# Substitutions in a minibinder against a Streptomyces diacylglyceryl transferase

The site on this Streptomyces diacylglyceryl transferase poses a mixed chemical problem. A loop carrying an aspartate lies beside a helix rich in alanine and other nonpolar residues. A binder has to cover that greasy surface while offering partners to any polar groups it takes away from water.

Target sequence: MIRVRRQRAERRQMMTAEAEVLAELRRLRVQLPQLSGALAASVDGLVLAQDAMSEAEPLAALTAAALGVAQRLTDTAGRGAFHELLLRGDEGYVATYAAGSSAVLTLLAQPRINVGRLHLEARRASARIGDLVDGSLGRLETP

Starting binder, 63 residues: MTYRELRIAAIRRTLRVVRRELAKYGISVEDLETGDIERRKREEAAGLLVAYAHFKAKLAALQ

The predicted pose of the binder on its target:
Amino acid sequence: MIRVRRQRAERRQMMTAEAEVLAELRRLRVQLPQLSGALAASVDGLVLAQDAMSEAEPLAALTAAALGVAQRLTDTAGRGAFHELLLRGDEGYVATYAAGSSAVLTLLAQPRINVGRLHLEARRASARIGDLVDGSLGRLETP
Amino acid sequence: MTYRELRIAAIRRTLRVVRRELAKYGISVEDLETGDIERRKREEAAGLLVAYAHFKAKLAALQ
């Protein structure tokens, strides 16, 4: 009885955190209309929320992998902790931002996007997402 | 499901995706287990191999 109620409460808390993160992704896409997709995932590749992201699970895994390499790169180069990564392809950008200690925000952007505005708005959103996720994950870690 | 269990599941899924990407370079699970990878393949897939090692270590630390 108590175990079932506790598991139900944890599920609601996870759903609430995911809904709040999704709201942040949607707000960000309103601020930056040239975003074609937004994904929040854990540093382990768990999808937390997505908006307009058709390949969310494989992209979450690939961005987690890229984060692992990027963290080693910034550390090896003496540049400290990872903050953000901007990848430019022929059809636009993949931009990944640290979101607290446990999450990453990944944005797909059209090639004409203003990169300065992208970074500014994404850093603000990733900070809010980090606060949301670190708060929720801290509560789930407690037995 | 505990947070530790969620992390383990996510890392296993991430490793499956990384292995699928490595397979596109002709690098099999057996090659990963033995470490016997042709130099050209190792160079072409270097980032994926770093990611693979990274998540293998994370998984081991949680078990």

All structures and binding effects here are computed, not measured. Each mutant is compared with the parent sequence, the best design up to that point. Substitutions are always in the binder, and helices 1 to 3 are the binder's.

## I11Q/A51V

I11 in helix 1 rests against target D44, and A51 in helix 3 against target A65. Flag on I11Q/A51V: possible affinity loss in the prediction. No reliable complex emerges. Valine may crowd a close approach between helices, or glutamine may cover the loop poorly.

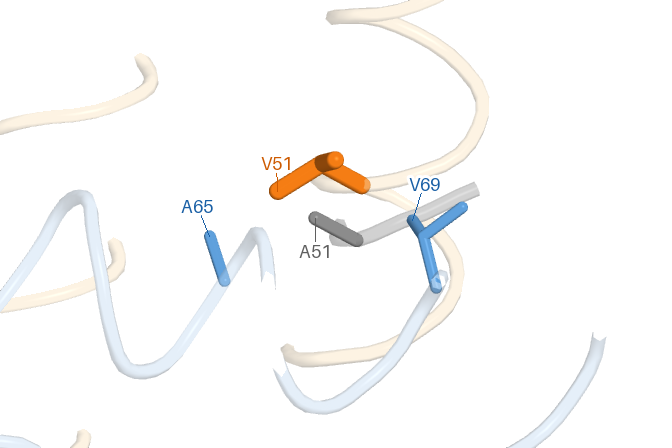
A51V near target A65 and V69, with the old side chain gray, the new one orange and target residues blue. Each close-up shows one of several predicted models, with close polar atoms joined by dashes; the text follows the consensus of the predictions, so the two can differ.

## A10Y/V50L

A10 in helix 1 touches target D44 and L46, while V50 in helix 3 touches target V69 and R72. The predicted outcome for A10Y/V50L is a gain of affinity, and this mutant becomes the parent sequence.

Y10 lies against target S42 and L46, and L50 only grazes V69. The pose shifts, bringing binder R20 into a salt bridge with target E57 and separating binder A51 from target A65. The gain may come from this repositioning, but neither substitution can be credited alone.

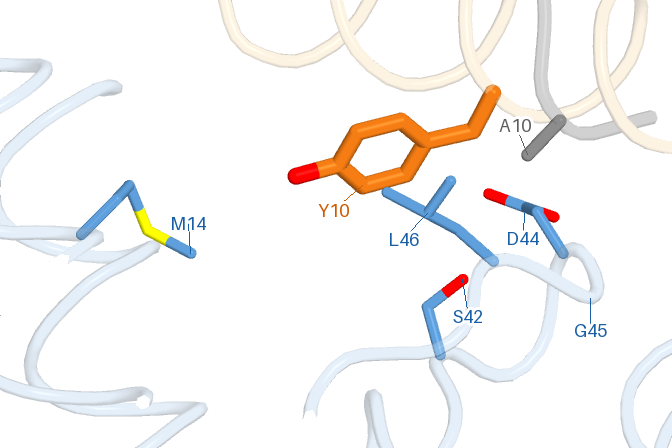
A10Y with target M14, S42, D44, G45 and L46.

## R7N/L50W

R7 in helix 1 forms a salt bridge with target D44, and L50 grazes target V69. Modelled against the target, R7N/L50W shows a large loss in affinity, with no dependable pose. Asparagine is short and neutral, so it cannot replace the charge pair. The bulky tryptophan may also interfere.

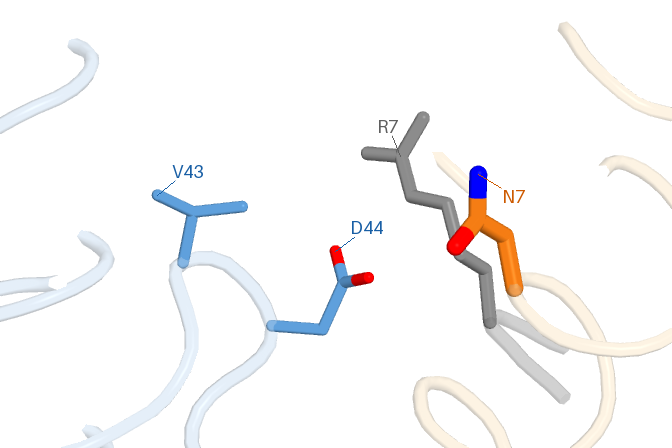
R7N with target V43 and D44.

## V18F

V18 in helix 1 makes marginal contact with target A61. With V18F, the design is predicted to be a far poorer binder than the parent sequence. It cannot be placed with confidence, perhaps because there is no room for a ring here.

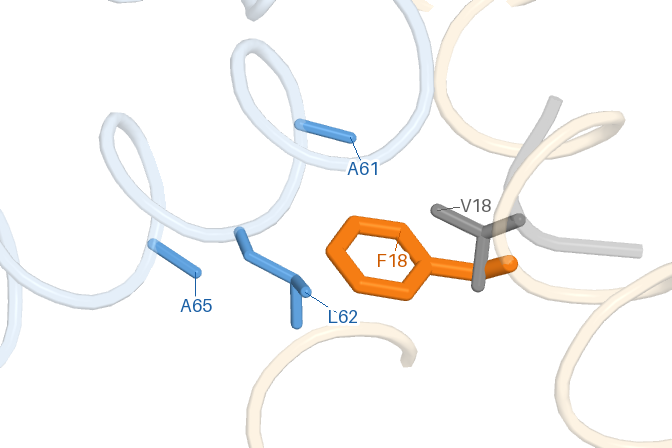
V18F with target A61, L62 and A65.

## Y10A/E21H/F55H

Y10 touches target S42 and L46. E21 in helix 1 touches target P58 and sits near the like charge of target E55. F55 in helix 3 covers target D44, G45, A61, A64 and A65. Flag on Y10A/E21H/F55H: possible affinity gain in the prediction. All three substitutions are carried forward.

A10 again meets target D44 and L46. H21 keeps the P58 contact and hydrogen-bonds to target E57, while H55 touches D44 and hydrogen-bonds to the backbone of target A61. Relieving charge repulsion and adding polar partners are plausible reasons, though their shares are unknown.

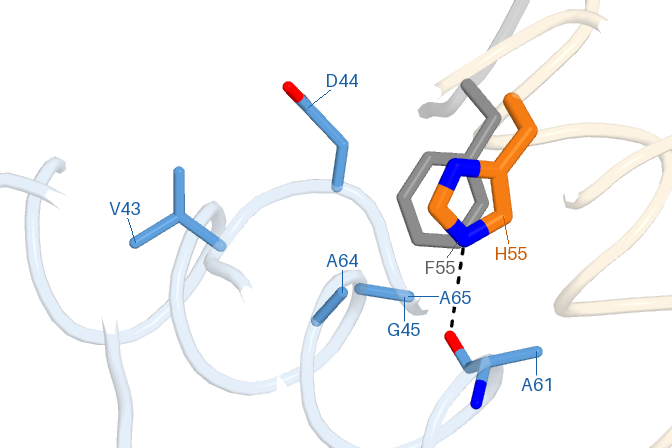
F55H with target V43, D44, G45, A61, A64 and A65.

## R7Q/R20Y/G47A

R7 and R20 in helix 1 form salt bridges with target D44 and E57, respectively. G47 in helix 3 grazes target L62. The predicted outcome for R7Q/R20Y/G47A is a large loss of affinity. No trustworthy pose is found. Removing positive partners for these acidic residues is the likely cost, although the added methyl at position 47 could contribute.

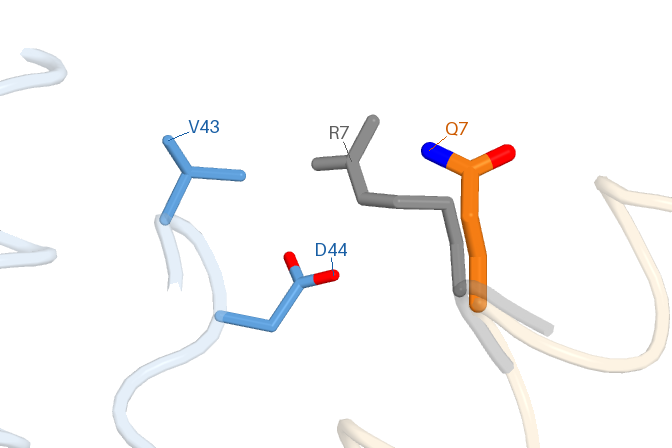
R7Q, with the mutant laid onto the earlier design's pose, beside target V43 and D44.

## L6R

L6 in helix 1 has no persistent contact with the target. Modelled against the target, L6R shows a large loss in affinity. The complex becomes uncertain, and the contacts do not explain why.

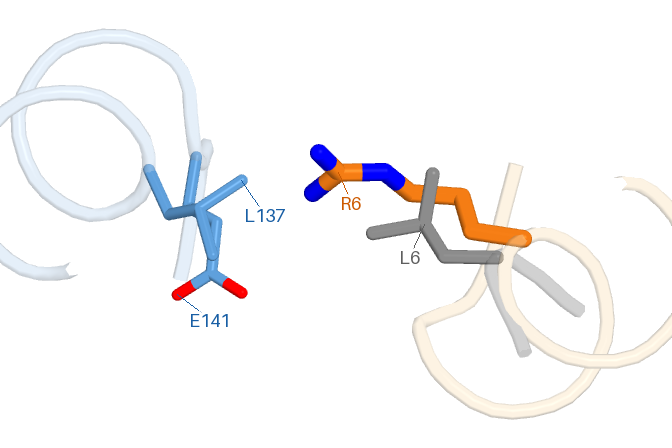
L6R, with the mutant laid onto the earlier design's pose, beside target L137 and E141.

## H54L/H55Y

In helix 3, H54 rests on target A65, while H55 touches target D44 and bonds to the A61 backbone. With H54L/H55Y, the design is predicted to be a poorer binder than the parent sequence.

L54 only brushes target A65 and V69. Y55 touches D44, A61 and A65 and hydrogen-bonds to the backbone of the latter two, but binder H21 loses target E57 and binder A10 loses D44. The larger ring may gain local contact at the expense of the fit elsewhere, though leucine could equally be responsible.

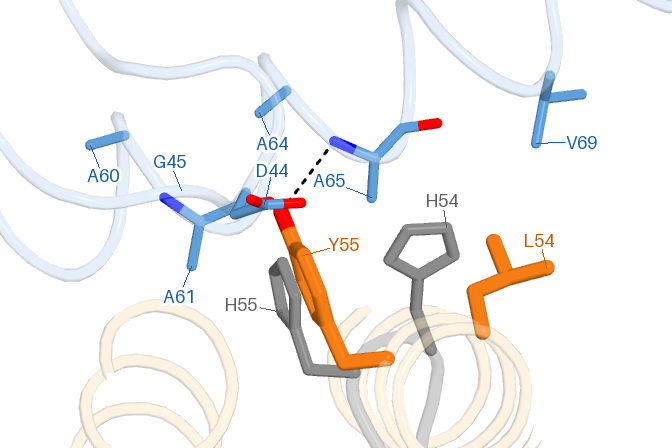
H55Y and H54L with target D44, G45, A60, A61, A64, A65 and V69.

## I11K

I11 lies against target D44. Flag on I11K: possible large affinity loss in the prediction. K11 forms a salt bridge with D44, but the binder adopts a different pose. Binder R7 and K58 already pair with this aspartate in the starting design, so nonpolar cover may be more useful here than another charge.

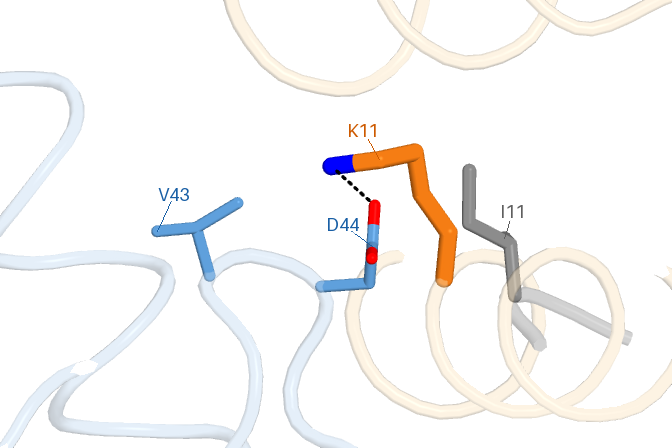
I11K with target V43 and D44.

## T14V/R39P

T14 in helix 1 hydrogen-bonds to the backbone of target D44 and touches G45 and A61. R39 in helix 3 makes no lasting target contact. The predicted outcome for T14V/R39P is a large loss of affinity.

V14 touches target A61 and A65 but has no hydroxyl for the loop. Binder H55 also loses its hold on D44 and A61. P39 stays clear of the target, yet proline can disrupt a helix, so either substitution could be the cause.

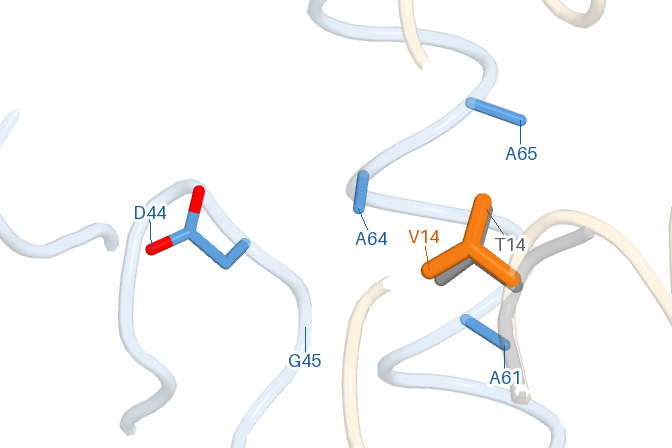
T14V, with the old binder laid onto the new pose, beside target D44, G45, A61, A64 and A65.

## L48W

L48 in helix 3 touches target P58. Modelled against the target, L48W shows a gain in affinity and becomes the parent sequence.

W48 spans target P58 and L62, and its broad ring probably buries more of this nonpolar patch. Binder Y3 regains target L137 and E141, and binder R13 pairs with target E57, while some helix 1 contacts with the target loop fade.

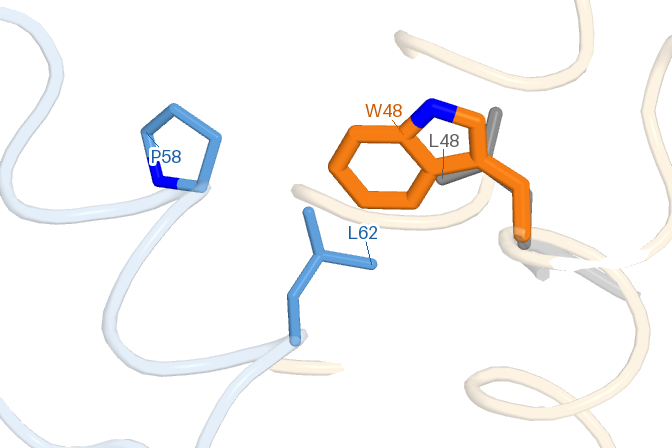
L48W, with the old binder laid onto the new pose, beside target P58 and L62.

## R13K

R13 in helix 1 forms a salt bridge with target E57. With R13K, the design is predicted to be on par with the parent sequence, which is retained. K13 makes the same bridge, suggesting that either positive side chain serves.

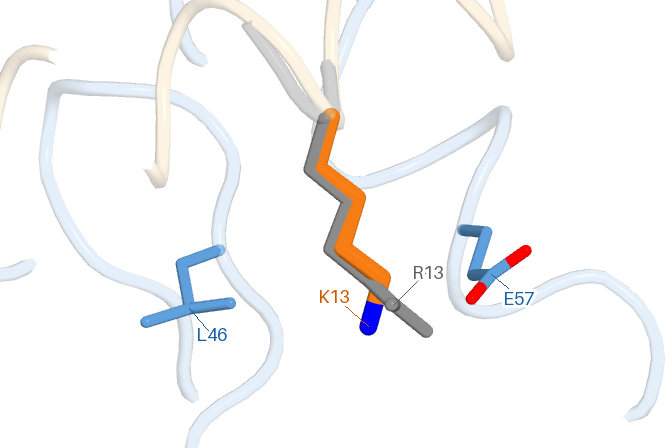
R13K with target L46 and E57.

## A10S/I11A/H55I

A10 touches target L46, I11 covers target D44, and H55 bonds to the backbone of target A61. Flag on A10S/I11A/H55I: possible large affinity loss in the prediction.

S10 keeps the L46 contact, but A11 scarcely reaches D44. I55 only skims D44 and A64, and its side chain cannot hydrogen-bond. Thinner cover of the loop and the missing bond probably both matter.

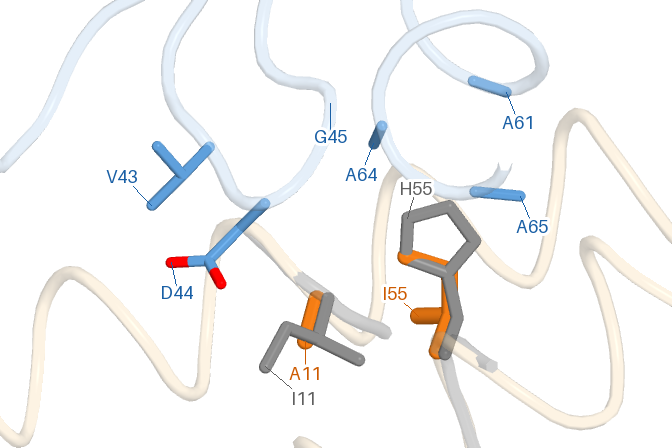
H55I and I11A with target V43, D44, G45, A61, A64 and A65.

## H21E/T34S/W48L

H21 touches target P58, W48 covers target P58 and L62, and T34 in helix 2 has no regular target contact. The predicted outcome for H21E/T34S/W48L is a large loss of affinity.

E21 puts negative charge back near target E55, L48 just brushes L62, and S34 stays off the interface. Binder H54 loses a hydrogen bond to the backbone of target A64. Renewed repulsion and reduced burial are likely causes, the latter consistent with L48W alone.

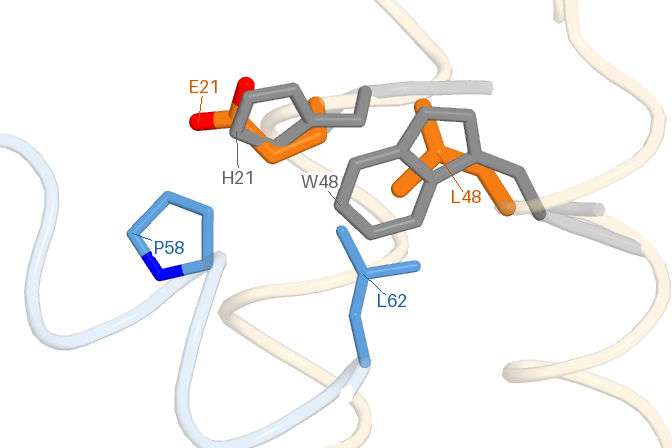
W48L and H21E with target P58 and L62.

## A10K

A10 rests on target L46. Modelled against the target, A10K shows a large loss in affinity.

K10 still touches L46 but gains no salt bridge. Binder Y3 loses a hydrogen bond to target S102, R7 fits less closely against target D44, and R13 loses target E57. Size alone is an unlikely explanation, since tyrosine was accommodated earlier. Added charge between R7 and R13 may unsettle both.

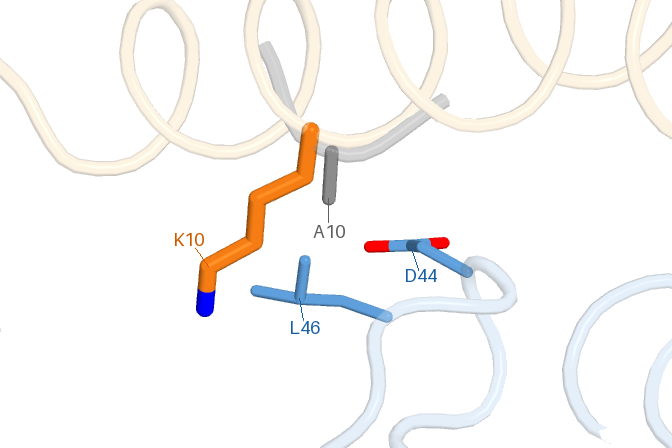
A10K with target D44 and L46.

## M1E/R7Y/A51L

M1, in the binder's terminal loop, grazes target Q7 and L140. R7 pairs with target D44, and A51 lightly touches target A61, L62 and A65. With M1E/R7Y/A51L, the design is predicted to be a far poorer binder than the parent sequence. No credible pose remains. Loss of the salt bridge and crowding at position 51 both fit earlier mutants, but neither is isolated.

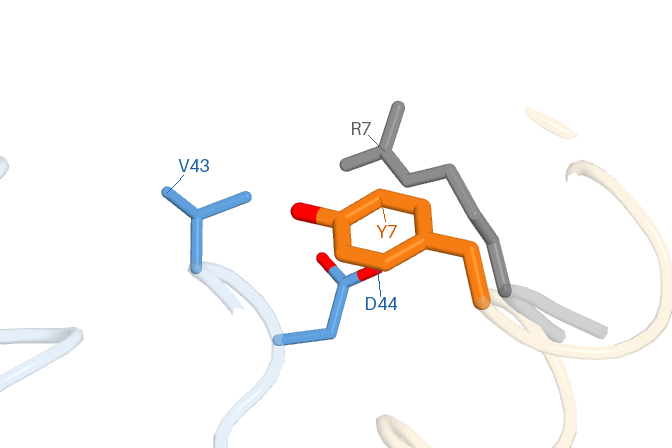
R7Y, with the mutant laid onto the earlier design's pose, beside target V43 and D44.

## The final design

The best design is the L48W mutant, which carries E21H/L48W/V50L/F55H relative to the start. It is predicted to bind far better than the starting design, with a confidently modelled interface.

Final sequence: MTYRELRIAAIRRTLRVVRRHLAKYGISVEDLETGDIERRKREEAAGWLLAYAHHKAKLAALQ

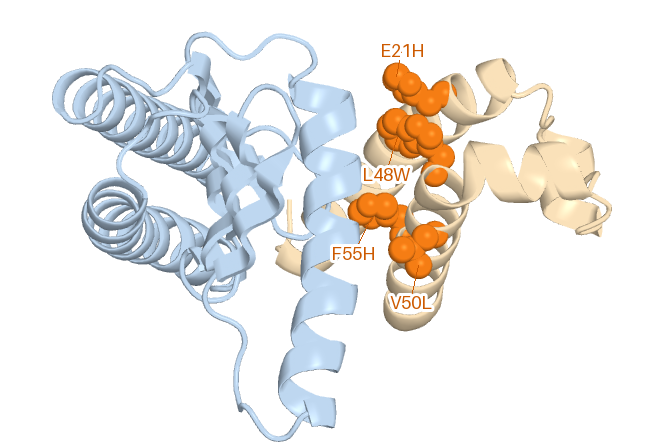
The whole final complex, with the target pale blue, the binder pale orange and side chains that differ from the start as orange spheres.

## What this target wants

At the target's D44 loop, the predictions favor positive charge from binder R7 and K58, nonpolar cover from I11, and a hydroxyl at T14 to meet the backbone. Binder A10 suffices against target L46.

Along the target helix, they favor a broad aromatic at binder position 48 over P58 and L62, and arginine or lysine at 13 opposite E57. Binder V17 and H21 touch P58, and L50 touches V69. Binder H54 and H55 supply hydrogen bonds to the target backbone, while Y3 reaches target S102, L137 and E141.

The predictions disfavor lysine at binder positions 10 and 11, arginine at 6 and phenylalanine at 18. Replacing R7 or T14, enlarging A51 and returning glutamate to 21 also look unfavorable, though each was tested only alongside other substitutions.